# Shaping a nanobody against a DUF1579 protein

A tryptophan sits on one of the strands of our target, a DUF1579 domain-containing protein from Actinomycetota. It shares the site with phenylalanines, charged side chains and several loops. What should a nanobody offer such a surface?

Target sequence: MIRVRRPAALKRLEAFIGEWTLEATFSGAEPGRAVFEWMIDGQYLLERSTLPGAPTSVAIVSVDPSGKSYTEHYFDSRGVARVYRMTFANGDWTLLRDSPDFTPLDFWQRYRGRFSRDGKVINGAWETSADGSRWEHDFNLTYTKLDRP

Starting nanobody: QVQLVETGGGLVQTGGSLRLSCKASGRTFIIFAVGWFRQAPGKERDFVAKIRRKSGSTTYADSVKGRFTISRDNASNMVYLLMNNLKPEDTAVYYCAAAPSSWYADFEGVDYNYWGQGTQVTVSS

Predicted structure:
């Protein structure tokens, strides 16, 4: 059997692996939960998420053919499916939806998050834009890694 | 934890005008967008108009374009719907609704988390 290679871009996603609490501007007192895990022999990153005030969701991240960027496929309990262009480098995580996908695009969406130096907090926010030039804050979304036995 | 209350409904003759008001209270800072919806007896709830809280960007259903105007006053947490040239088919219960993020404001009707109790608008022939 030929050994399947895992490019460096895929290995960088190890920073996500584990359980996280989620806190959004709109979520009130109770945090949500995200679990990142490898799937299909470590070739894809799976995120399962719940967040008060938001639909339950899953996302699947793959490395683009270039080996330098990623695509995230998002699905939620409303039956919504979306596609985001993803970058992750130097602790900076960006998701961008700027083109038609499974849902008509009324506006552009972007997440911009930054990993803390110890890798245990992702501080970020979602933003929207009508045309990609001016971005309006939507809500904050912070991931905090859980220490589980 | 947003409460919405509509006022301004009533009876009006064809061709007349009404202005609906929606007052938001509670954690109003979480509101991304406010929309107006309407439901006639025996029909599904229909989108009428929406406005984004910060930018003021507006969207209208085709059936009301040019006749209805949505506006907001963020200082008072008010959203308004000015309805001109009213027609009998505009008769419905009108609801205001609030969405806390773009996740909800993308989908007309079903994606708004907070709803008012509704106000009746009746347009006579």
């Amino acid at each position: 059997m030929i050994r399947v290679r895992r490019p460096a871009a895929l290995k960088r996603l190890e920073a996500f692996i584990g359980e996280w609490t989620l806190e959004a501007t709109f979520s009130g007192a109770e945090p949500g939960r995200a679990v990142f895990e490898w799937m299909i022999d470590g070739q894809y990153l799976l995120e399962r998420s719940t967040l008060p005030g938001a639909p339950t969701s899953v996302a699947i991240v793959s490395v683009d053919p270039s080996g330098k960027s990623y695509t995230e496929h998002y699905f939620d309990s409303r039956g919504v499916a979306r596609v985001y262009r993803m970058t992750f480098a130097n602790g900076d995580w960006t998701l961008l939806r700027d083109s038609p996908d499974f849902t008509p695009l009324d506006f552009w969406q972007r997440y911009r998050g930054r990993f803390s130096r110890d890798g245990k907090v992702i501080n970020g926010a979602w933003e929207t834009s009508a045309d990609g030039s001016r971005w309006e804050h939507d809500f904050n979304l912070t991931y905090t890694k859980l220490d589980r036995p | 934890q947003v409460q919405l209350v509509e006022t301004g409904g009533g009876l009006v003759q064809t061709g007349g005008s009404l202005r609906l008001s929606c007052k938001a209270s509670g954690r109003t800072f979480i509101i991304f967008a406010v929309g107006w919806f309407r439901q006639a007896p025996g029909k599904e709830r229909d989108f009428v108009a929406k406005i984004r809280r910060k930018s003021g960007s507006t969207t209208y259903a085709d059936s009301v374009k040019g006749r209805f105007t949505i506006s907001r006053d963020n200082a008072s947490n008010m959203v308004y719907l000015l309805m001109n040239n009213l027609k009998p088919e505009d008769t419905a219960v009108y609801y205001c609704a609030a969405a806390p993020s773009s996740w909800y404001a993308d989908f007309e009707g079903v994606d708004y988390n907070y709803w008012g109790q509704g106000t009746q608008v009746t347009v006579s022939s």

Every structure and outcome here is a computed prediction, with no experiment behind it. Residues are numbered sequentially along each chain, not by an antibody scheme. Each trial is compared with the parent sequence, the best design so far.

## CDR3 across the strands and loops

Trial 1 makes two replacements in the binder, Ser102 to Leu and Asp111 to Ile. Ser102 rests against target Phe107 and hydrogen-bonds to Gln109 and Asp138, while Asp111 forms a salt bridge with target Arg78. If we keep only variants predicted to bind better, does this one qualify?

Result: It doesn't; predicted binding goes down. No reliable pose emerges. Losing polar partners is a plausible cause, but we cannot separate the two replacements.

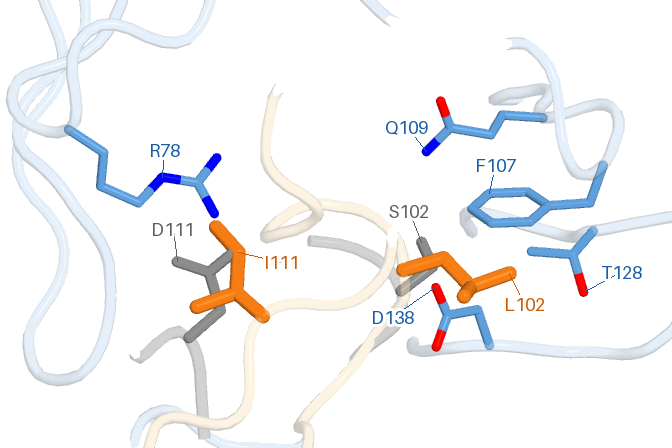
Ser102 to Leu and Asp111 to Ile, with old side chains gray, new ones orange, and target residues including Arg78, Gln109 and Asp138 blue. In every panel, a dashed line is a polar contact in that particular model; the text counts only contacts that most of the models share.

Binder Pro100 lies against target Phe26. What happens to affinity when trial 2 changes Pro100 to Ile?

Result: Predicted affinity rises, and this becomes the parent sequence. Ile100 still meets Phe26, and binder Arg27 gains a hydrogen bond to the backbone of target Ser27, although binder Arg52, Ser55 and Ser101 give up contacts. Removing proline's backbone constraint may let the loop settle better.

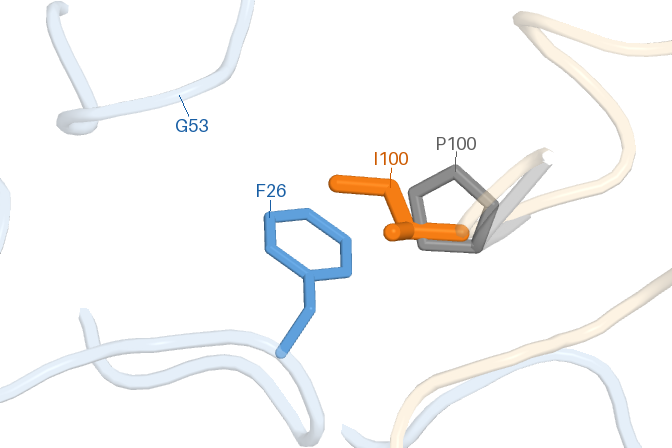
Pro100 to Ile, beside target Phe26 and Gly53.

Binder Trp103 nestles among target Tyr74, Trp126 and Phe139, and its backbone hydrogen-bonds to target Arg78. Would trial 3, Trp103 to Thr, impair recognition?

Result: Yes, modelled recognition is impaired. Threonine makes only a backbone hydrogen bond to target Arg82, and is probably too small to reach across the aromatic cluster.

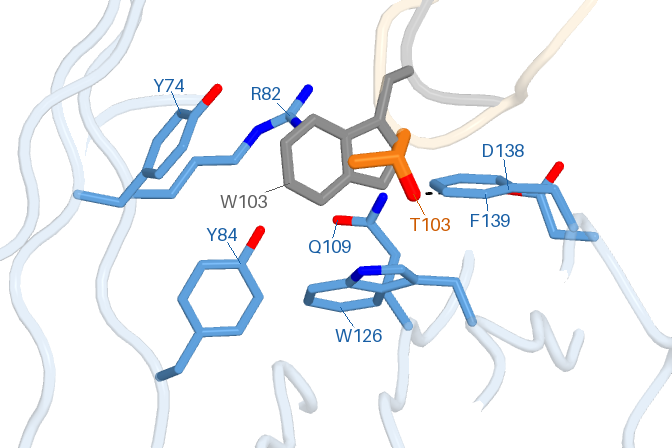
Trp103 to Thr, with target Tyr74, Arg82, Trp126 and Phe139.

Trial 4 changes binder Ser102 to Val. In the parent sequence, this serine touches target Phe107 and bonds to Asp138 through both backbone and side chain. Does valine qualify as an improvement?

Result: It doesn't; predicted binding drops sharply. The nanobody cannot be placed with confidence. Valine is only a little larger, which suggests that the missing hydroxyl or the added branch is costly.

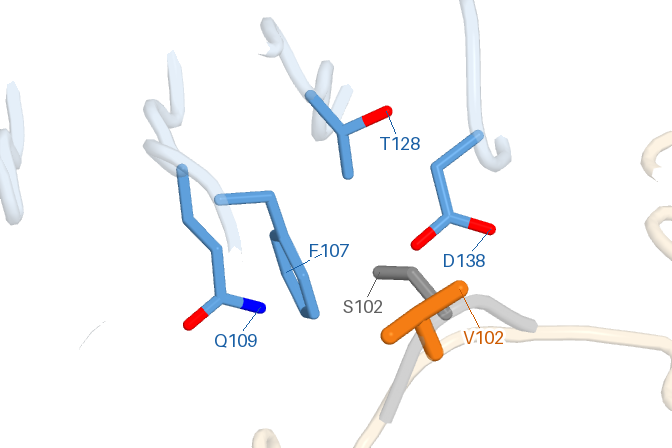
Ser102 to Val, near target Phe107, Gln109 and Asp138.

Trial 5 changes the same binder residue, Ser102, to Phe, putting a ring where serine meets target Phe107 and Asp138. What happens to affinity?

Result: Computed affinity falls steeply. Again there is no dependable pose. The ring cannot replace the hydroxyl's bond to Asp138 and probably crowds the site.

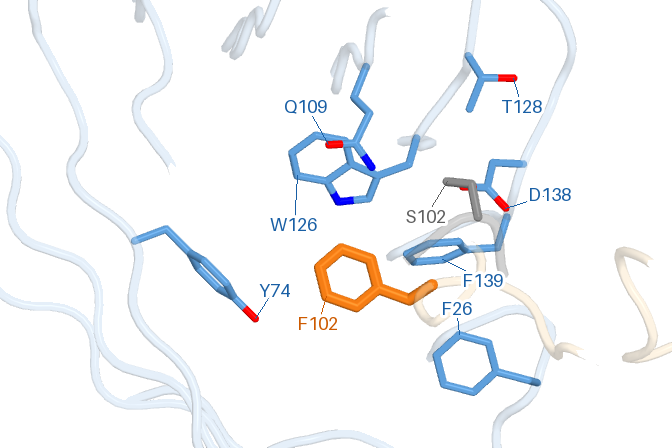
Ser102 to Phe, laid onto the parent sequence's pose, with target Gln109, Trp126, Asp138 and Phe139.

Trial 6, binder Ser102 to Arg, places a positive charge where serine bonds to the acidic target Asp138. Is it true that recognition would suffer?

Result: True, and the predicted loss is large. No convincing complex forms. Opposite charges presumably help only when the side chain has room to fit.

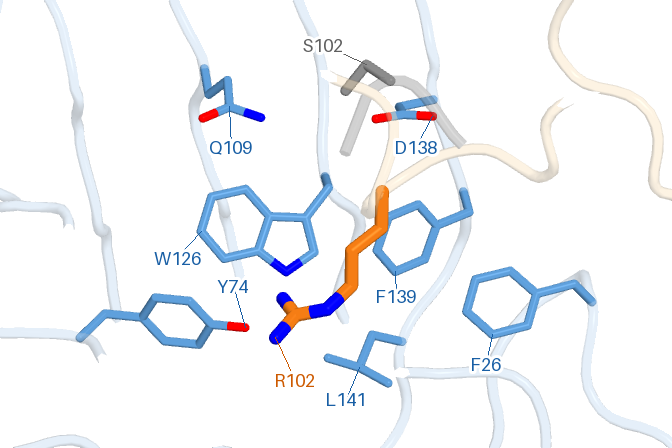
Ser102 to Arg, superimposed on the parent sequence's pose, with target Trp126, Asp138 and Phe139.

## Around target Phe26 and Gly53

Binder Asn113 only grazes target Gly53. Does trial 7, Asn113 to Leu, earn a place in the design?

Result: It doesn't; expected binding goes down. Leucine finds no lasting target contact, though binder Ser101 regains its contact with target Phe26. These contacts leave the loss largely unexplained.

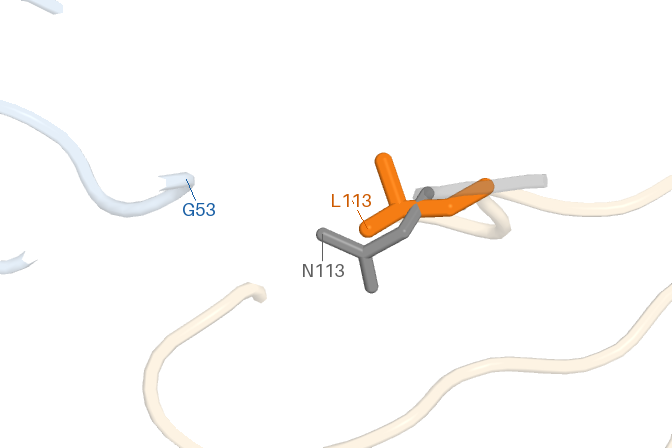
Asn113 to Leu, beside target Gly53.

Binder Ser101 sits against target Phe139. Where does affinity go in trial 8, Ser101 to Lys?

Result: Predicted affinity falls a long way. The variant has no trustworthy pose. A long, charged side chain is probably hard to accommodate beside this aromatic surface.

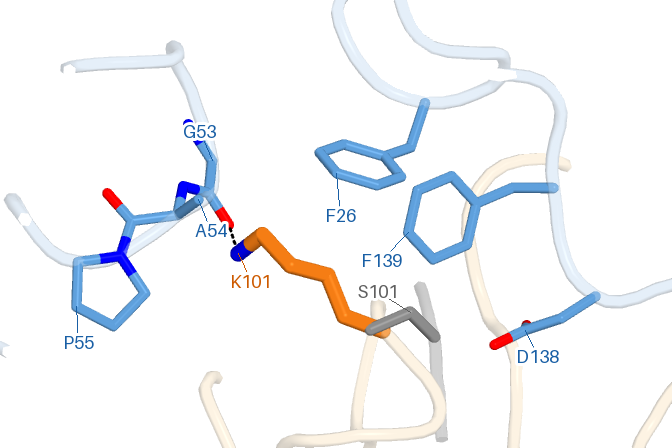
Ser101 to Lys, with target Phe26, Gly53 and Phe139.

Trial 9 pairs binder Ser101 to Asn with Tyr104 to Leu. Ser101 touches target Phe139, while Tyr104 lies on target Ala54 and Pro55 and hydrogen-bonds to the Gly53 backbone. Would the pair impair recognition?

Result: No, modelled recognition improves, and both replacements enter the parent sequence. Asn101 touches target Phe26 and Phe139 and takes over the bond to Gly53, while Leu104 meets target Pro55 and Arg78. Elsewhere, binder Phe32 gains contact with target Thr128, binder Trp103 reaches target Ala54, and binder Lys50 forms a salt bridge with target Asp106. The new residues seem to divide tyrosine's polar and nonpolar jobs, but neither can be credited alone.

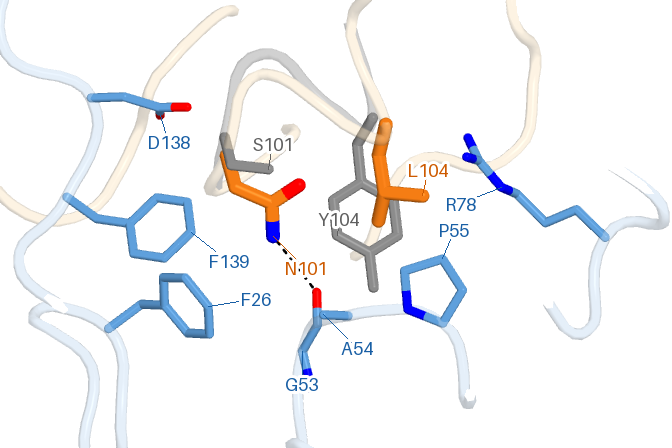
Ser101 to Asn and Tyr104 to Leu, with target Phe26, Gly53, Pro55, Arg78 and Phe139.

In CDR1, binder Ile30 leans on target Phe26. Does trial 10, Ile30 to Phe, make the cut?

Result: It doesn't; predicted binding weakens. The new ring contacts target Thr25 instead of Phe26, suggesting that isoleucine's compact shape fits better here.

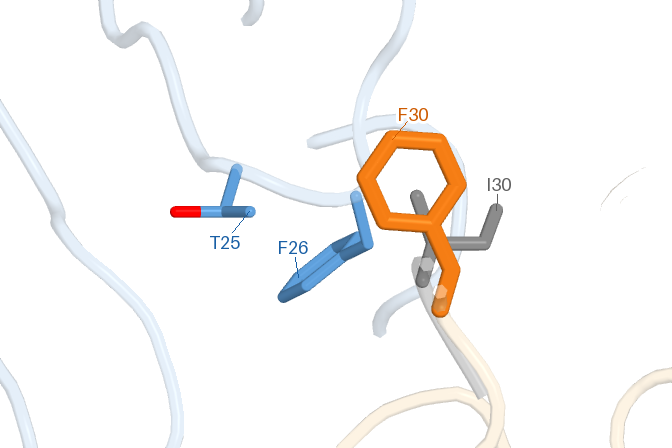
Ile30 to Phe, beside target Thr25 and Phe26.

Binder Ile100 now touches both Phe26 and Gly53 of the target. What happens to affinity when trial 11 returns Ile100 to Pro?

Result: Computed affinity falls. Proline keeps Phe26 but loses Gly53, and binder Asn113 loses a hydrogen bond that it makes to the Gly53 backbone in the parent sequence. A new bond from binder Arg27 to the backbone of target Thr25 does not compensate. As in trial 2, isoleucine appears to seat the loop better.

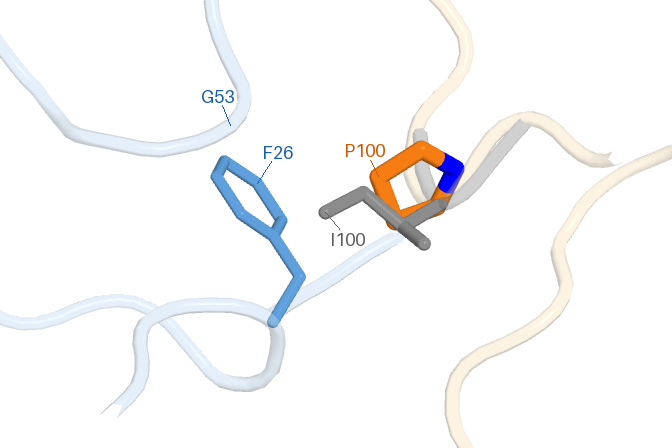
Ile100 to Pro, with target Phe26 and Gly53.

## The charged residues around target Phe107

Both chains have an Asp106 and a Phe107, so watch whose is whose. Binder Asp106 forms a salt bridge with target Arg82 and touches target Phe107. Would trial 12, binder Asp106 to Gly, impair recognition?

Result: No, predicted recognition improves, and Gly106 joins the parent sequence. Glycine has no persistent target contact, and the backbone bond from binder Phe107 to target Asp106 disappears. However, binder Lys54 now bonds to the backbone of target His137, the backbone of binder Ser102 bonds to target Gln109, and binder Trp103 reaches target Leu51. Glycine's flexibility may let its neighbours fit well enough to outweigh the salt bridge.

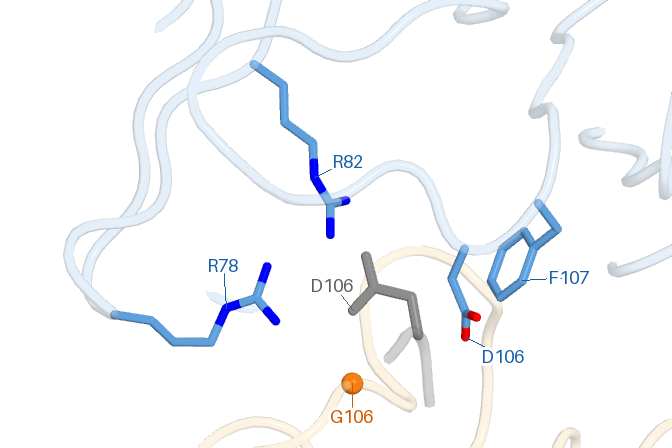
Binder Asp106 to Gly, with target Arg78, Arg82, Asp106 and Phe107.

Binder Phe107 rests against target Asp106. Trial 13 changes this Phe107 to Arg. Does it qualify for keeping?

Result: It doesn't; modelled binding goes down. Arginine holds no stable contact with the target, so the ring's packing is apparently lost with no salt bridge in return.

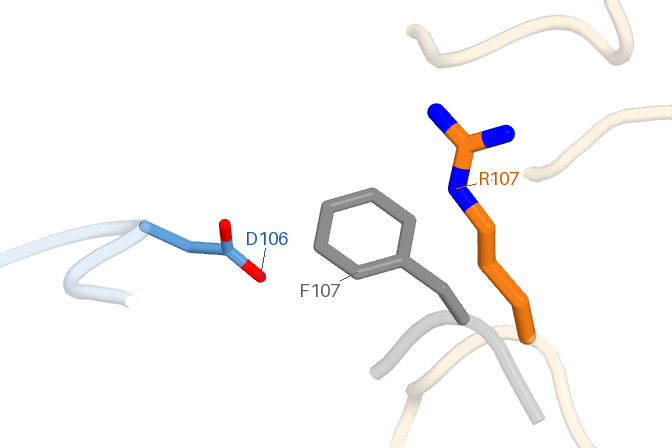
Binder Phe107 to Arg, beside target Asp106.

Trial 14 combines binder Ser102 to Tyr with Leu104 to Phe. The serine engages target Phe107, Gln109 and Asp138, and the leucine touches target Pro55 and Arg78. How does affinity respond?

Result: Predicted affinity falls sharply. No pose can be assigned reliably. Bulk at position 102 is the likely problem, given the earlier trials, but the effect of Phe104 is not isolated.

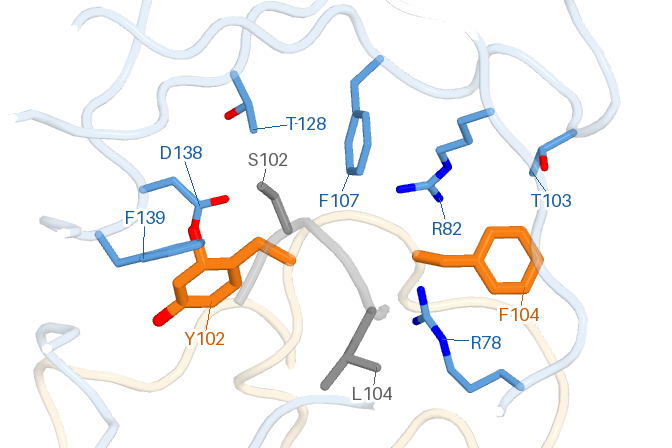
Ser102 to Tyr and Leu104 to Phe, with target Arg78, Arg82, Phe107 and Asp138.

Binder Ala105 just brushes target Asp106. Would recognition suffer in trial 15, Ala105 to His?

Result: Yes, computed recognition is severely impaired. Histidine makes only glancing contact with target Arg78, Arg82, Pro104 and Asp106. Meanwhile, binder Phe32 loses target Thr128, and binder Lys54 loses its bond to target His137. The larger side chain may shift the nanobody enough to disturb its other loops.

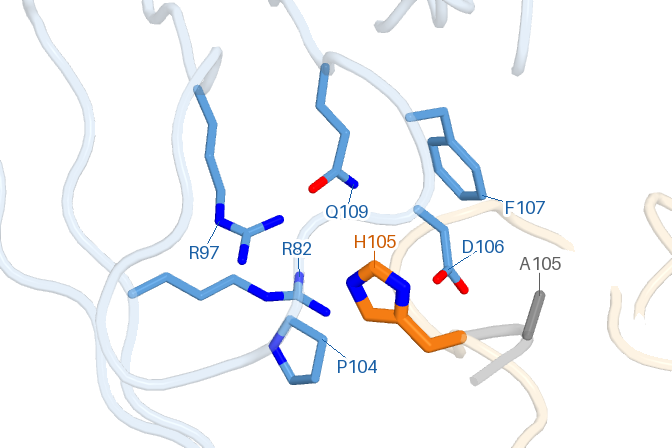
Ala105 to His, with target Arg82, Pro104, Asp106 and Phe107.

Trial 16 joins binder Phe32 to Asn with Ser102 to Tyr. Phe32 covers target Phe107, Thr128 and Asp138, while Ser102 touches that same Phe107 and bonds to target Gln109 and Asp138. Does this pair qualify?

Result: It doesn't; predicted binding goes far down. Asn32 hydrogen-bonds to Asp138, as does the backbone of binder Trp103. Tyr102 meets target Phe107 and Thr128 and keeps its backbone bond to Asp138, but serine's side-chain bond and the link to Gln109 are gone. Binder Lys54, Asn101 and Trp103 also lose their links to target His137, Gly53 and Leu51, respectively. Tyrosine may borrow space vacated by Phe32 while displacing the loop, though the blame cannot be divided.

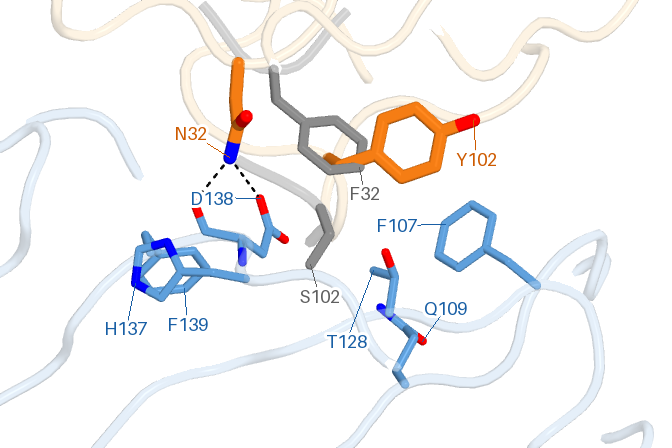
Phe32 to Asn and Ser102 to Tyr, with target Phe107, Gln109, Thr128 and Asp138.

## The whole interface

The best design comes from trial 12 and carries Pro100 to Ile, Ser101 to Asn, Tyr104 to Leu and Asp106 to Gly. It is predicted to bind far better than the starting nanobody, and its interface is modelled with confidence.

Final sequence: QVQLVETGGGLVQTGGSLRLSCKASGRTFIIFAVGWFRQAPGKERDFVAKIRRKSGSTTYADSVKGRFTISRDNASNMVYLLMNNLKPEDTAVYYCAAAINSWLAGFEGVDYNYWGQGTQVTVSS

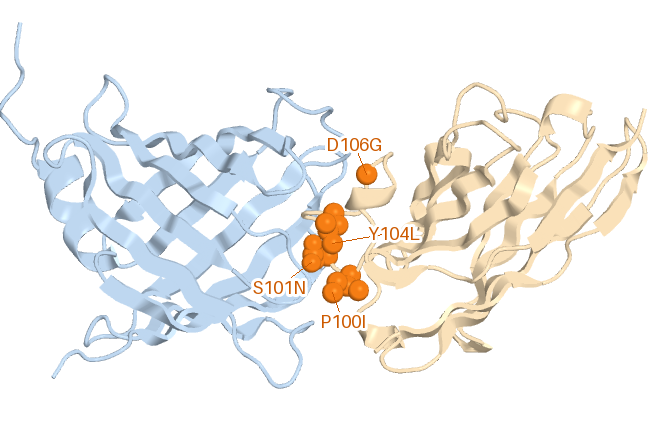
The final complex, with the target pale blue, the binder pale orange, and side chains that differ from the start as orange spheres.

So what does this target want? The predictions favor a CDR3 with a small hydrogen-bonding residue, Ser102, facing target Asp138, next to a large aromatic, Trp103, against target Trp126 and Phe139. They favor aliphatic side chains at binder positions 30 and 100 against target Phe26. Binder Asn101 and Leu104 are supported as a pair, with an amide for the backbone of target Gly53 and a nonpolar side chain for target Pro55 and Arg78.

Further along the binder, the predictions prefer small residues at 105 and 106, phenylalanine over arginine at 107, and asparagine over leucine at 113. Binder Lys50, Arg52 and Asp111 make modelled salt bridges with target Asp106, Glu136 and Arg78, respectively, though none is tested alone.

The choices to avoid, on these predictions, are larger side chains at binder position 102, lysine at 101, histidine at 105, threonine at 103, proline at 100 and phenylalanine at 30.